The target is an ArsR family transcriptional regulator from Halobacteria.

Target sequence: MSNQLPLRPSIEHTPQSRSALVLGDEESTAVLESLAPETARKILSTLADRPATASDVADRVDTSVQNAHYHLSKLRDADLVTDAGTWYSSKGKEMTVYALTSNRLELRIGTGESATSTPTDRLRAPNSPSCNTTGD

Starting minibinder sequence: GKKISAEEFADLLANNGEEAKEAIEEMGDEEIAKTFKENFDKIMDAYFGKNGGEEEDDEELNELLIKAHAAKDKDPKAFAKYFKQAIKKILESN

Here is the predicted structure of the unmutated complex.
């Protein structure tokens, strides 16, 4: 018959891989600035669990919808968050559903570290990944 | 001019909006940018963390906040303009 409100259709979104960011690029600067506030990082942790609206994020992070939307907009401009779908409130208003663009962020400083081709030489005792401490 | 920290301004904004407005009106654009650009997100988190819970948001206010953030390291006059407009919108909502 007719659809009922509120309406929360299933979200079909799969996080994608993202190229490493190089420190100093405009893109890496925007990403780092968007992540600097603790609220922004909490929002990302919330979305890592599942997609959500700004209202859902605000409730989970314990901030206002206005503040959540501000941070989500910056995170979207930095391509850390994307629009993954639409839900509808009890009044029929469209609510954007946000999701992580990628669940992995890699930043390179430009000094380049290469893992050995077989890191198993460091075997089951990873108390210290201390290759750096012995390399003068 | 007056010196006010970002934390003091967030408290004024939350508790004494008229004083917050007067403090900003007494500052020049460069002073506003120097005083607030590095703590802008902290002011917003402090203010909106206490004054949250509404289901709706103000899209015009969000645009002003995004524009202020975008200008903060590039254009002090633009930052000050958008910051003042955002503060005015915040106080009109109270």
């Amino acid at each position: 018959m007719s659809n009922q409100l509120p309406l929360r259709p299933s979200i079909e979104h799969t996080p994608q891989s993202r190229s490493a960011l190089v420190l100093g690029d405009e893109e890496s600067t925007a990403v780092l600035e968007s992540l600097a506030p603790e609220t922004a990082r909490k929002i990302l942790s919330t979305l890592a669990d599942r997609p959500a609206t700004a209202s859902d994020v605000a409730d989970r992070v314990d901030t206002s919808v206005q503040n959540a939307h501000y941070h989500l907009s910056k995170l979207r401009d930095a391509d850390l968050v994307t629009d993954a779908g639409t839900w509808y409130s009890s009044k029929g208003k469209e609510m954007t559903v946000y999701a992580l663009t990628s669940n992995r962020l890699e930043l390179r400083i430009g000094t380049g570290e290469s893992a050995t081709s077989t890191p198993t030489d460091r075997l089951r005792a990873p108390n210290s990944p201390s290759c750096n401490t012995t390399g003068d | 001019g007056k010196k006010i920290s970002a934390e003091e301004f967030a408290d004024l904004l939350a508790n004494n909006g008229e004083e917050a407005k007067e403090a900003i009106e007494e500052m020049g654009d460069e002073e506003i940018a120097k005083t607030f650009k590095e703590n802008f997100d902290k002011i917003m988190d402090a203010y909106f963390g206490k004054n949250g819970g509404e289901e709706e948001d103000d899209e015009e206010l969000n645009e002003l906040l995004i524009k202020a953030h975008a200008a903060k390291d590039k254009d002090p006059k633009a930052f000050a303009k958008y910051f003042k407009q955002a503060i005015k919108k915040i106080l009109e909502s109270n």

The structures and outcomes described here come from a structural model: they are plausible predictions, and none has been measured.

What happens with the binder swap D41L? In the binder's fourth helix, D41 lies against target P37 and Y70, hydrogen-bonds to Y70 and forms a salt bridge with K74.

Prediction: The variant is strongly disfavored by the calculation, and the starting design remains the template. No reliable pose emerges. Leucine is close to aspartate in size, so the lost charge and hydrogen bonding are the likely cause.

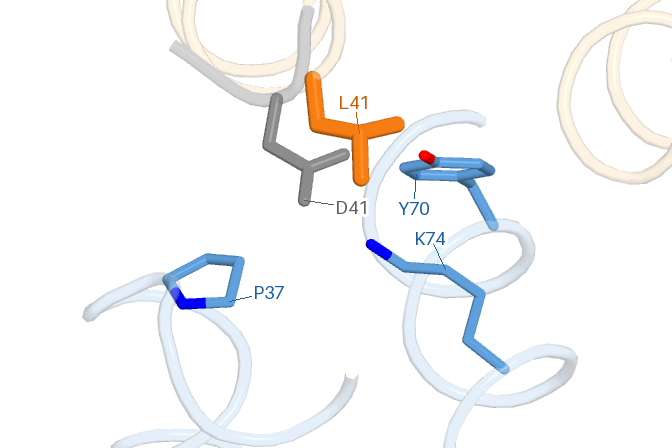
D41L overlaid on the earlier pose near target P37, Y70 and K74, with the old side chain gray, the new one orange and target residues blue. Throughout, dashed lines are the polar contacts of just the one model drawn; the text follows the consensus of the predictions, so the two can differ.

How does F48Q fare? Binder F48, further along that helix, rests on target Q66 and N67 and makes a backbone-to-backbone hydrogen bond with S64.

Prediction: It is expected to be a much weaker binder and is dropped. The model cannot place it with confidence. Glutamine could keep the backbone bond, which suggests that the ring's packing holds this part of the helix in position.

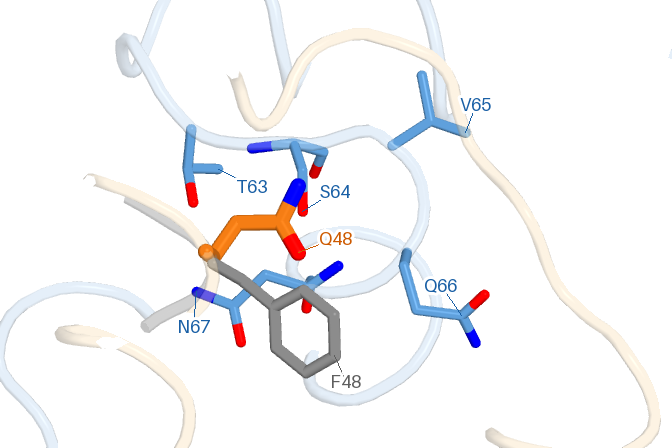
F48Q overlaid on the earlier pose, with target S64, Q66 and N67.

What about E56Y? Binder E56 sits in the loop after the fourth helix and has no lasting contact with the target.

Prediction: The variant is predicted to bind more tightly and becomes the template. Y56 only grazes target V65 and Q66. The ring may offer some extra packing surface, but such light contact does not fully explain the gain.

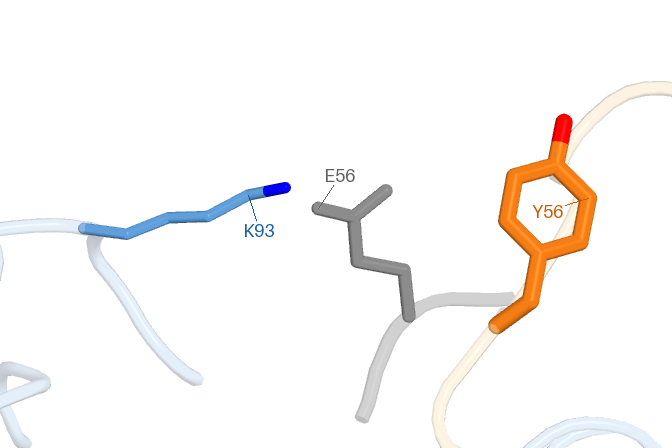
E56Y beside target K93.

What follows from pairing D57E with N62E? Binder D57, in the loop, touches target V65 and H69 and hydrogen-bonds to Q66 and H69. Binder N62, in the fifth helix, leans on target H69 and hydrogen-bonds to S73 and the backbone of Y70.

Prediction: The calculation heavily disfavors the pair, and neither swap is kept. No dependable binding mode is found. Both side chains grow longer and may overshoot their partners, though this variant cannot divide the blame.

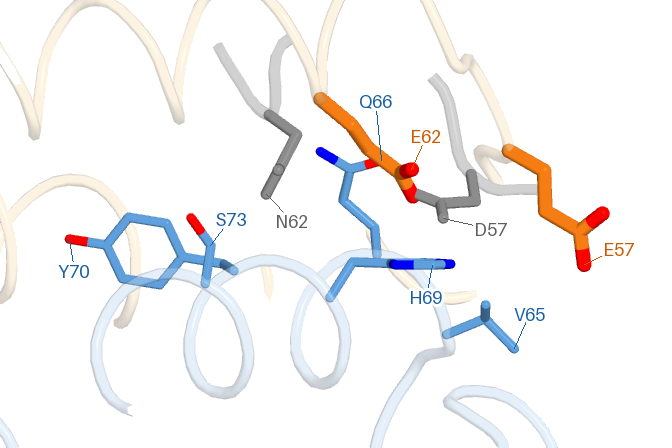
D57E and N62E with target V65, Q66, H69, Y70 and S73.

Does E55K change anything? Binder E55 is a loop residue with no consistent partner on the target.

Prediction: The variant is predicted to bind far more weakly, so E55 stays. K55 finds no consistent partner either, and the contacts leave this large effect of reversing the charge unexplained.

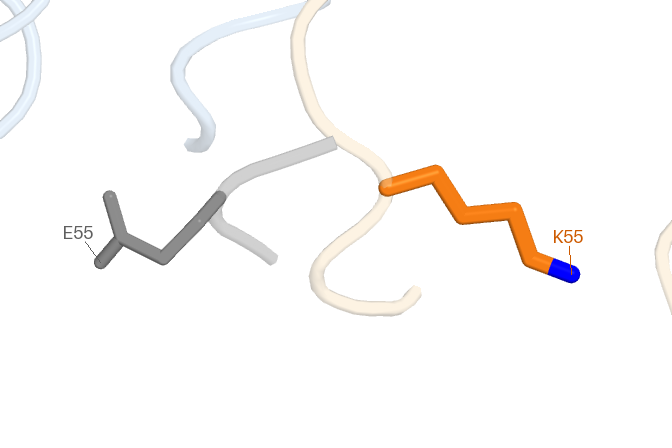
E55K, with the old binder overlaid on the new pose and no target residue near enough to draw.

What does D45N do? From the fourth helix, binder D45 hydrogen-bonds to target T39, N67 and H71.

Prediction: A much weaker binder is expected, and the template is unchanged. The pose becomes uncertain. Asparagine keeps the shape but loses the charge and trades an acceptor oxygen for a donor group, so this cluster probably needs a carboxylate to accept its hydrogen bonds.

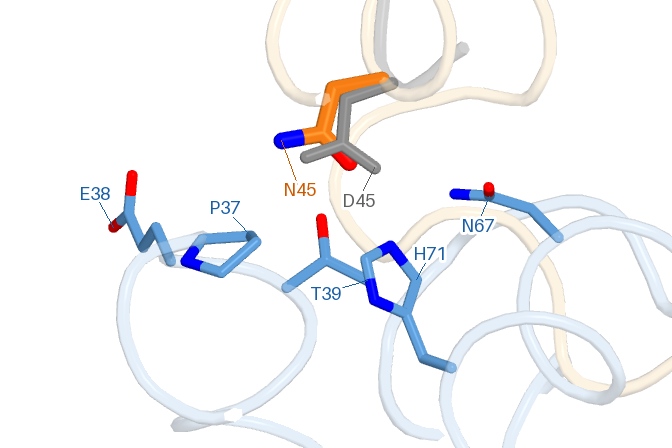
D45N overlaid on the earlier pose, with target T39, N67 and H71.

How does N62Q compare? It keeps the amide of binder N62, which contacts target H69, Y70 and S73, and adds a methylene.

Prediction: This swap is strongly disfavored and is set aside. The model settles on no clear pose. Since the functional group is the same, the extra reach probably spoils the hydrogen-bond geometry.

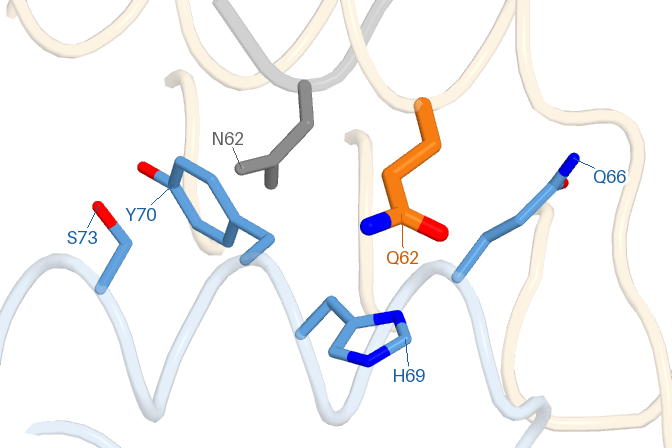
N62Q among target Q66, H69, Y70 and S73.

And N62E on its own? Here an acid replaces the binder amide that bonds to target S73 and the Y70 backbone.

Prediction: Binding is predicted to be far weaker, and N62 is retained. Again there is no trustworthy pose. Glutamate is longer and cannot donate a hydrogen bond, and either difference may matter. This swap alone would be enough to account for the result of its pairing with D57E.

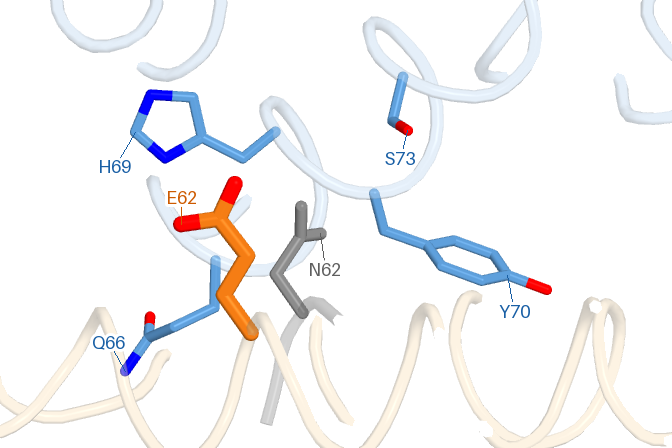
N62E among target Q66, H69, Y70 and S73.

What comes of D41S together with E54T? Binder D41 engages target P37, Y70 and K74, while E54, in the loop, just brushes target V65.

Prediction: The pair is expected to bind much more weakly and is discarded. The binder has no well-defined placement. Serine cannot form the salt bridge to target K74, a plausible cause in light of D41L, but E54T may contribute too.

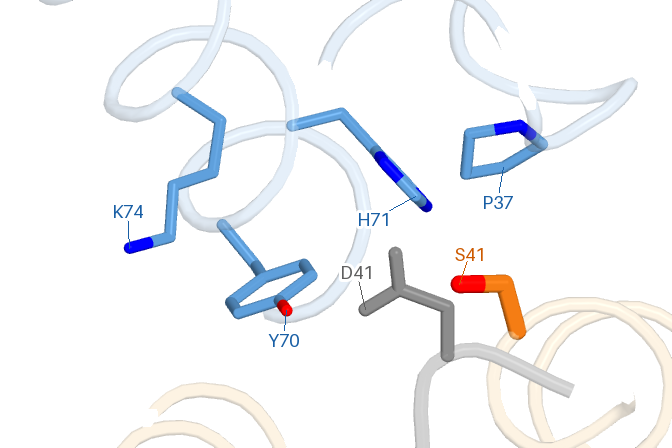
D41S with target P37, Y70, H71 and K74.

What is the effect of D57P? Binder D57 lies against target V65 and H69 and hydrogen-bonds to Q66 and H69.

Prediction: The calculation favors this variant, which becomes the template. P57 gives up those hydrogen bonds and nestles against target V65, Q66 and H69. Binder Y56 now hydrogen-bonds to target S89 and rests on K93, and binder E59 hydrogen-bonds to target H69. Proline restricts the backbone, so it may hold the loop in a shape that brings these neighbors to their partners.

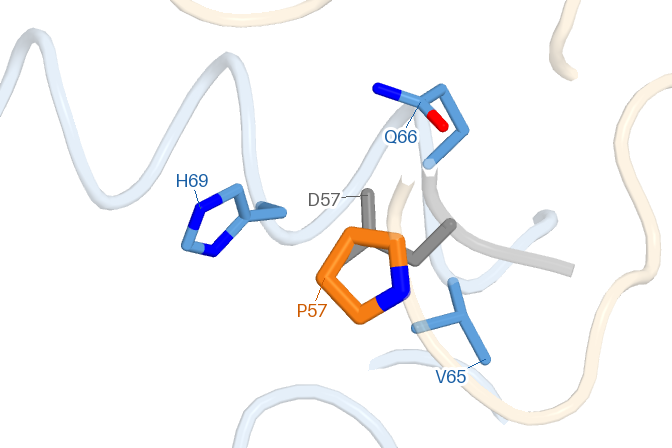
D57P with target V65, Q66 and H69.

How does G49K turn out? Binder G49, at the end of the fourth helix, makes only glancing contact with target D62 and T63.

Prediction: It is predicted to bind much more weakly and is not adopted. No convincing pose is found, despite the nearby acid on the target. The contacts give no clear reason.

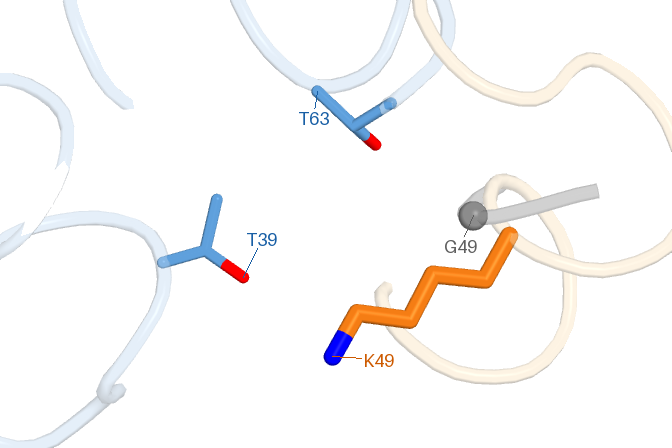
G49K overlaid on the earlier pose, near target T39 and T63.

What if G49K is combined with G52K? Binder G49 skims target D62 and T63, and G52, in the loop, skims target S64.

Prediction: This variant is expected to be a stronger binder, and both swaps enter the template. Each lysine forms a salt bridge with target D62, and K52 also lies along T63 and S64. Adding K52 turns the G49K result around, perhaps by anchoring the loop so that K49 can reach the acid. Whether K52 would suffice alone is untested.

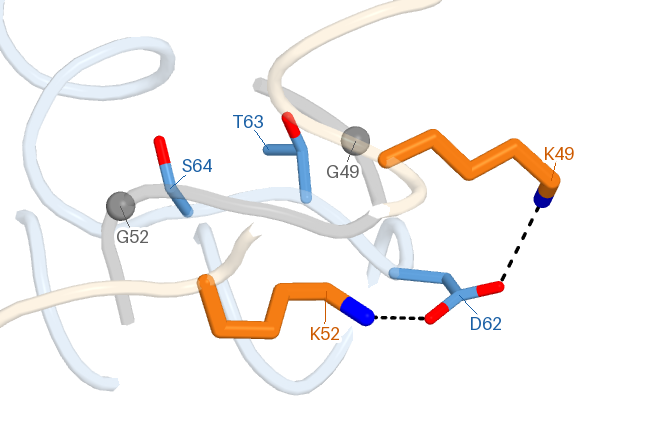
G49K and G52K with target D62, T63 and S64, the old binder overlaid on the new pose.

What does F48E bring? In this template, binder F48 covers target S64, Q66 and N67 and keeps its backbone bond to S64.

Prediction: The variant is heavily disfavored, so F48 stays. E48 touches only target S64, without the backbone bond. Binder D41 leaves target P37 and Y70 for T39 and H71, and binder M44 meets target N67. The helix appears to shift without the ring, in keeping with the packing role suggested by F48Q.

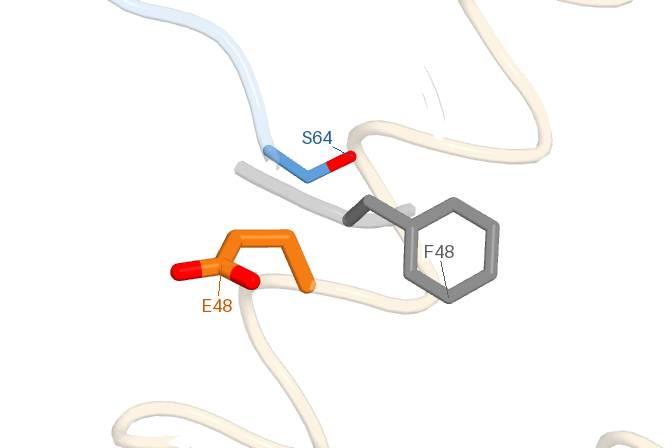
F48E beside target S64, the old binder overlaid on the new pose.

How do D45N and K49L fare together? Binder D45 bonds to target T39, N67 and H71, and binder K49 pairs with target D62.

Prediction: Far weaker binding is predicted, and the template stands. The model gives no reliable arrangement. Leucine cannot keep the salt bridge, but D45N was already damaging alone, so the cost of K49L is unknown.

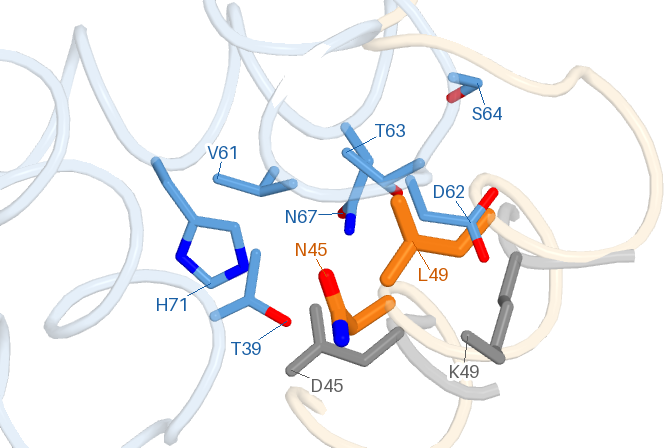
D45N and K49L overlaid on the earlier pose, with target T39, D62, N67 and H71.

What about D45N with F48E? These alter the binder's hydrogen bonds to target T39, N67 and H71 and its packing against S64, Q66 and N67.

Prediction: The combination is expected to be a much weaker binder and is not carried forward. Its placement is uncertain. Each swap was costly separately, and moving the negative charge one turn along the helix does not appear to compensate.

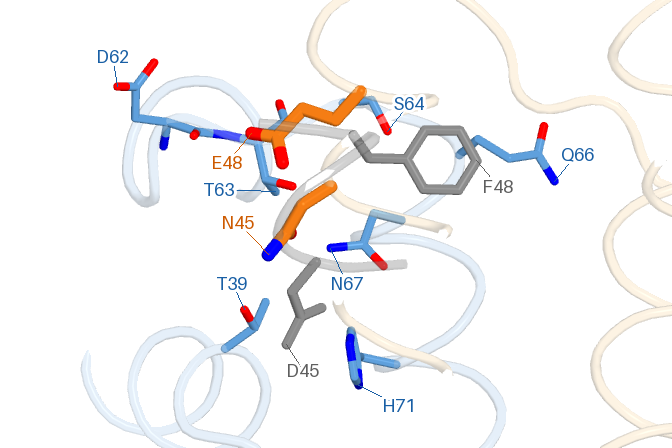
D45N and F48E with target T39, S64, Q66, N67 and H71.

What happens with D41Y? Binder D41 still sits against target P37 and Y70, with a hydrogen bond to Y70 and a salt bridge to K74.

Prediction: The calculation strongly disfavors it, and D41 is kept. No firm pose results. Tyrosine can hydrogen-bond but is bulky and neutral. Every replacement tried here removes the negative charge, which points to the pairing with target K74 as important.

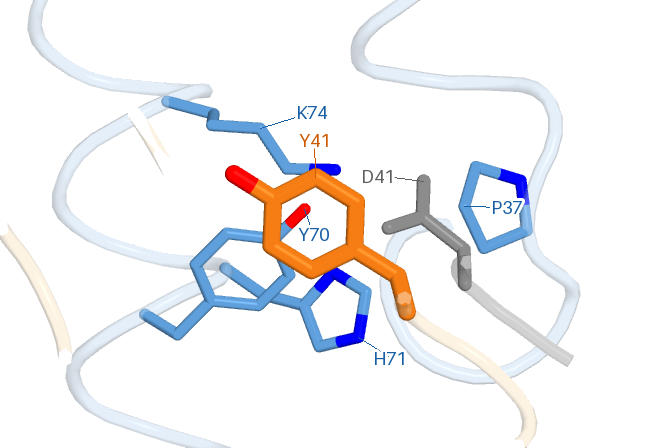
D41Y overlaid on the earlier pose, with target P37, Y70, H71 and K74.

Does D73E make a difference? Binder D73, in a loop beyond the fifth helix, lies near the like charge of target E33.

Prediction: Predicted binding is about the same, and the template keeps D73. E73 has no persistent target contact. The binder's H69 gains contact with target Y70, while binder Y56 loses its bond to target S89. The apparent repulsion may be minor, or these changes may offset its relief.

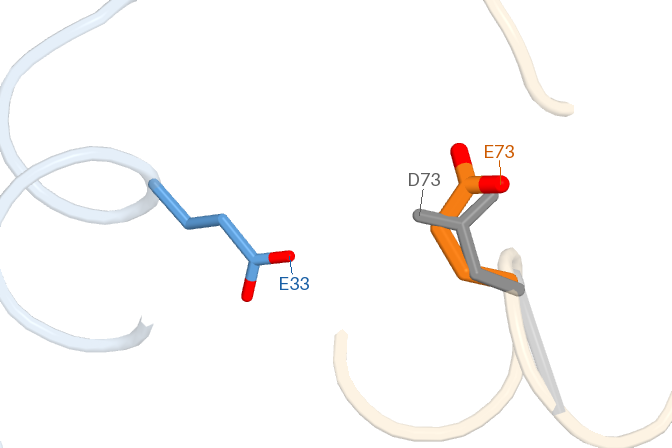
D73E near target E33.

How does N62D behave? It matches the size of binder N62, which touches target H69 and bonds to S73 and the Y70 backbone.

Prediction: The variant is predicted to bind more weakly and is left behind. The new aspartate hydrogen-bonds to target H69 instead, and binder E59 loses its hold on that histidine. Elsewhere, binder K52 shifts its packing from target S64 to target D62, and binder H69 meets target Y70. The right length seems insufficient without the amide's ability to donate a hydrogen bond.

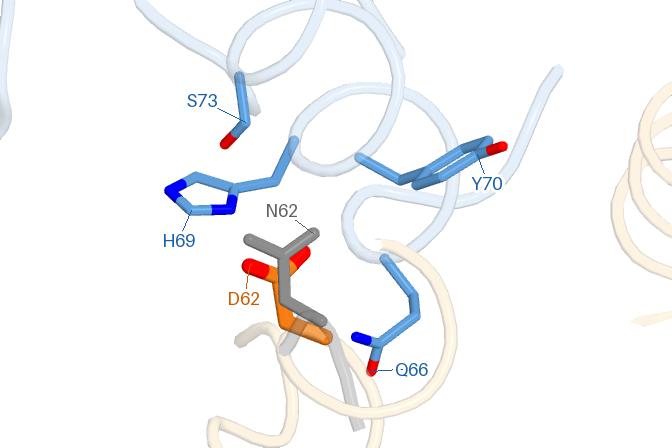
N62D among target Q66, H69, Y70 and S73.

What results from K49E with N62E? Binder K49 forms a salt bridge with target D62, and binder N62 engages target H69, Y70 and S73.

Prediction: A far weaker binder is expected, and neither swap is adopted. E49 puts a like charge beside target D62. E62 bonds to target H69 and S73 and touches H69 and Y70, but misses the Y70 backbone bond. The binder also loses the contacts of Y56 with target S89, P57 with V65 and E59 with H69. Repulsion and a disturbed loop probably both contribute, though their shares cannot be separated.

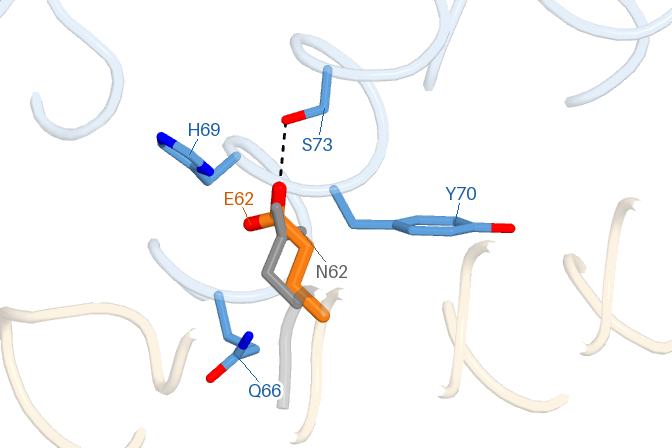
N62E, from the variant that also carries K49E, with target Q66, H69, Y70 and S73.

The best design overall carries G49K, G52K, E56Y and D57P. It is predicted to bind much more tightly than the starting design, with a confidently modelled interface.

Final sequence: GKKISAEEFADLLANNGEEAKEAIEEMGDEEIAKTFKENFDKIMDAYFKKNKGEEYPDEELNELLIKAHAAKDKDPKAFAKYFKQAIKKILESN

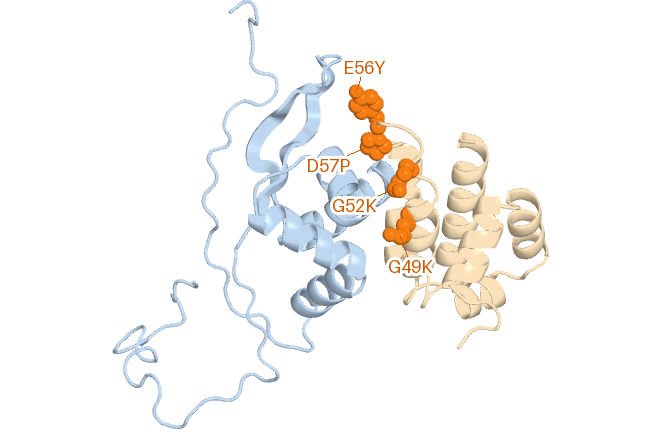
The final complex, with the target pale blue, the binder pale orange and the side chains that differ from the start as orange spheres.

The predictions favor a binder whose fourth helix presents an aspartate at 41 for target Y70 and K74, an aspartate at 45 for target T39, N67 and H71, and a phenylalanine at 48 over target S64, Q66 and N67. In the fifth helix they favor asparagine at 62, a short amide suited to target S73 and the Y70 backbone. Binder L61, L65, I66 and H69 pack along target Q66, Y70, S73 and K74, though these positions were not varied.

The predicted gains lie in and beside the connecting loop: lysines at 49 and 52 together for target D62, a tyrosine at 56 reaching target S89 and K93, and a proline at 57 against target V65, Q66 and H69. The calculations argue against neutral residues at binder 41 or 45, flexible polar ones at 48, longer or acidic ones at 62, a lysine at 49 without its partner at 52, and a lysine at 55.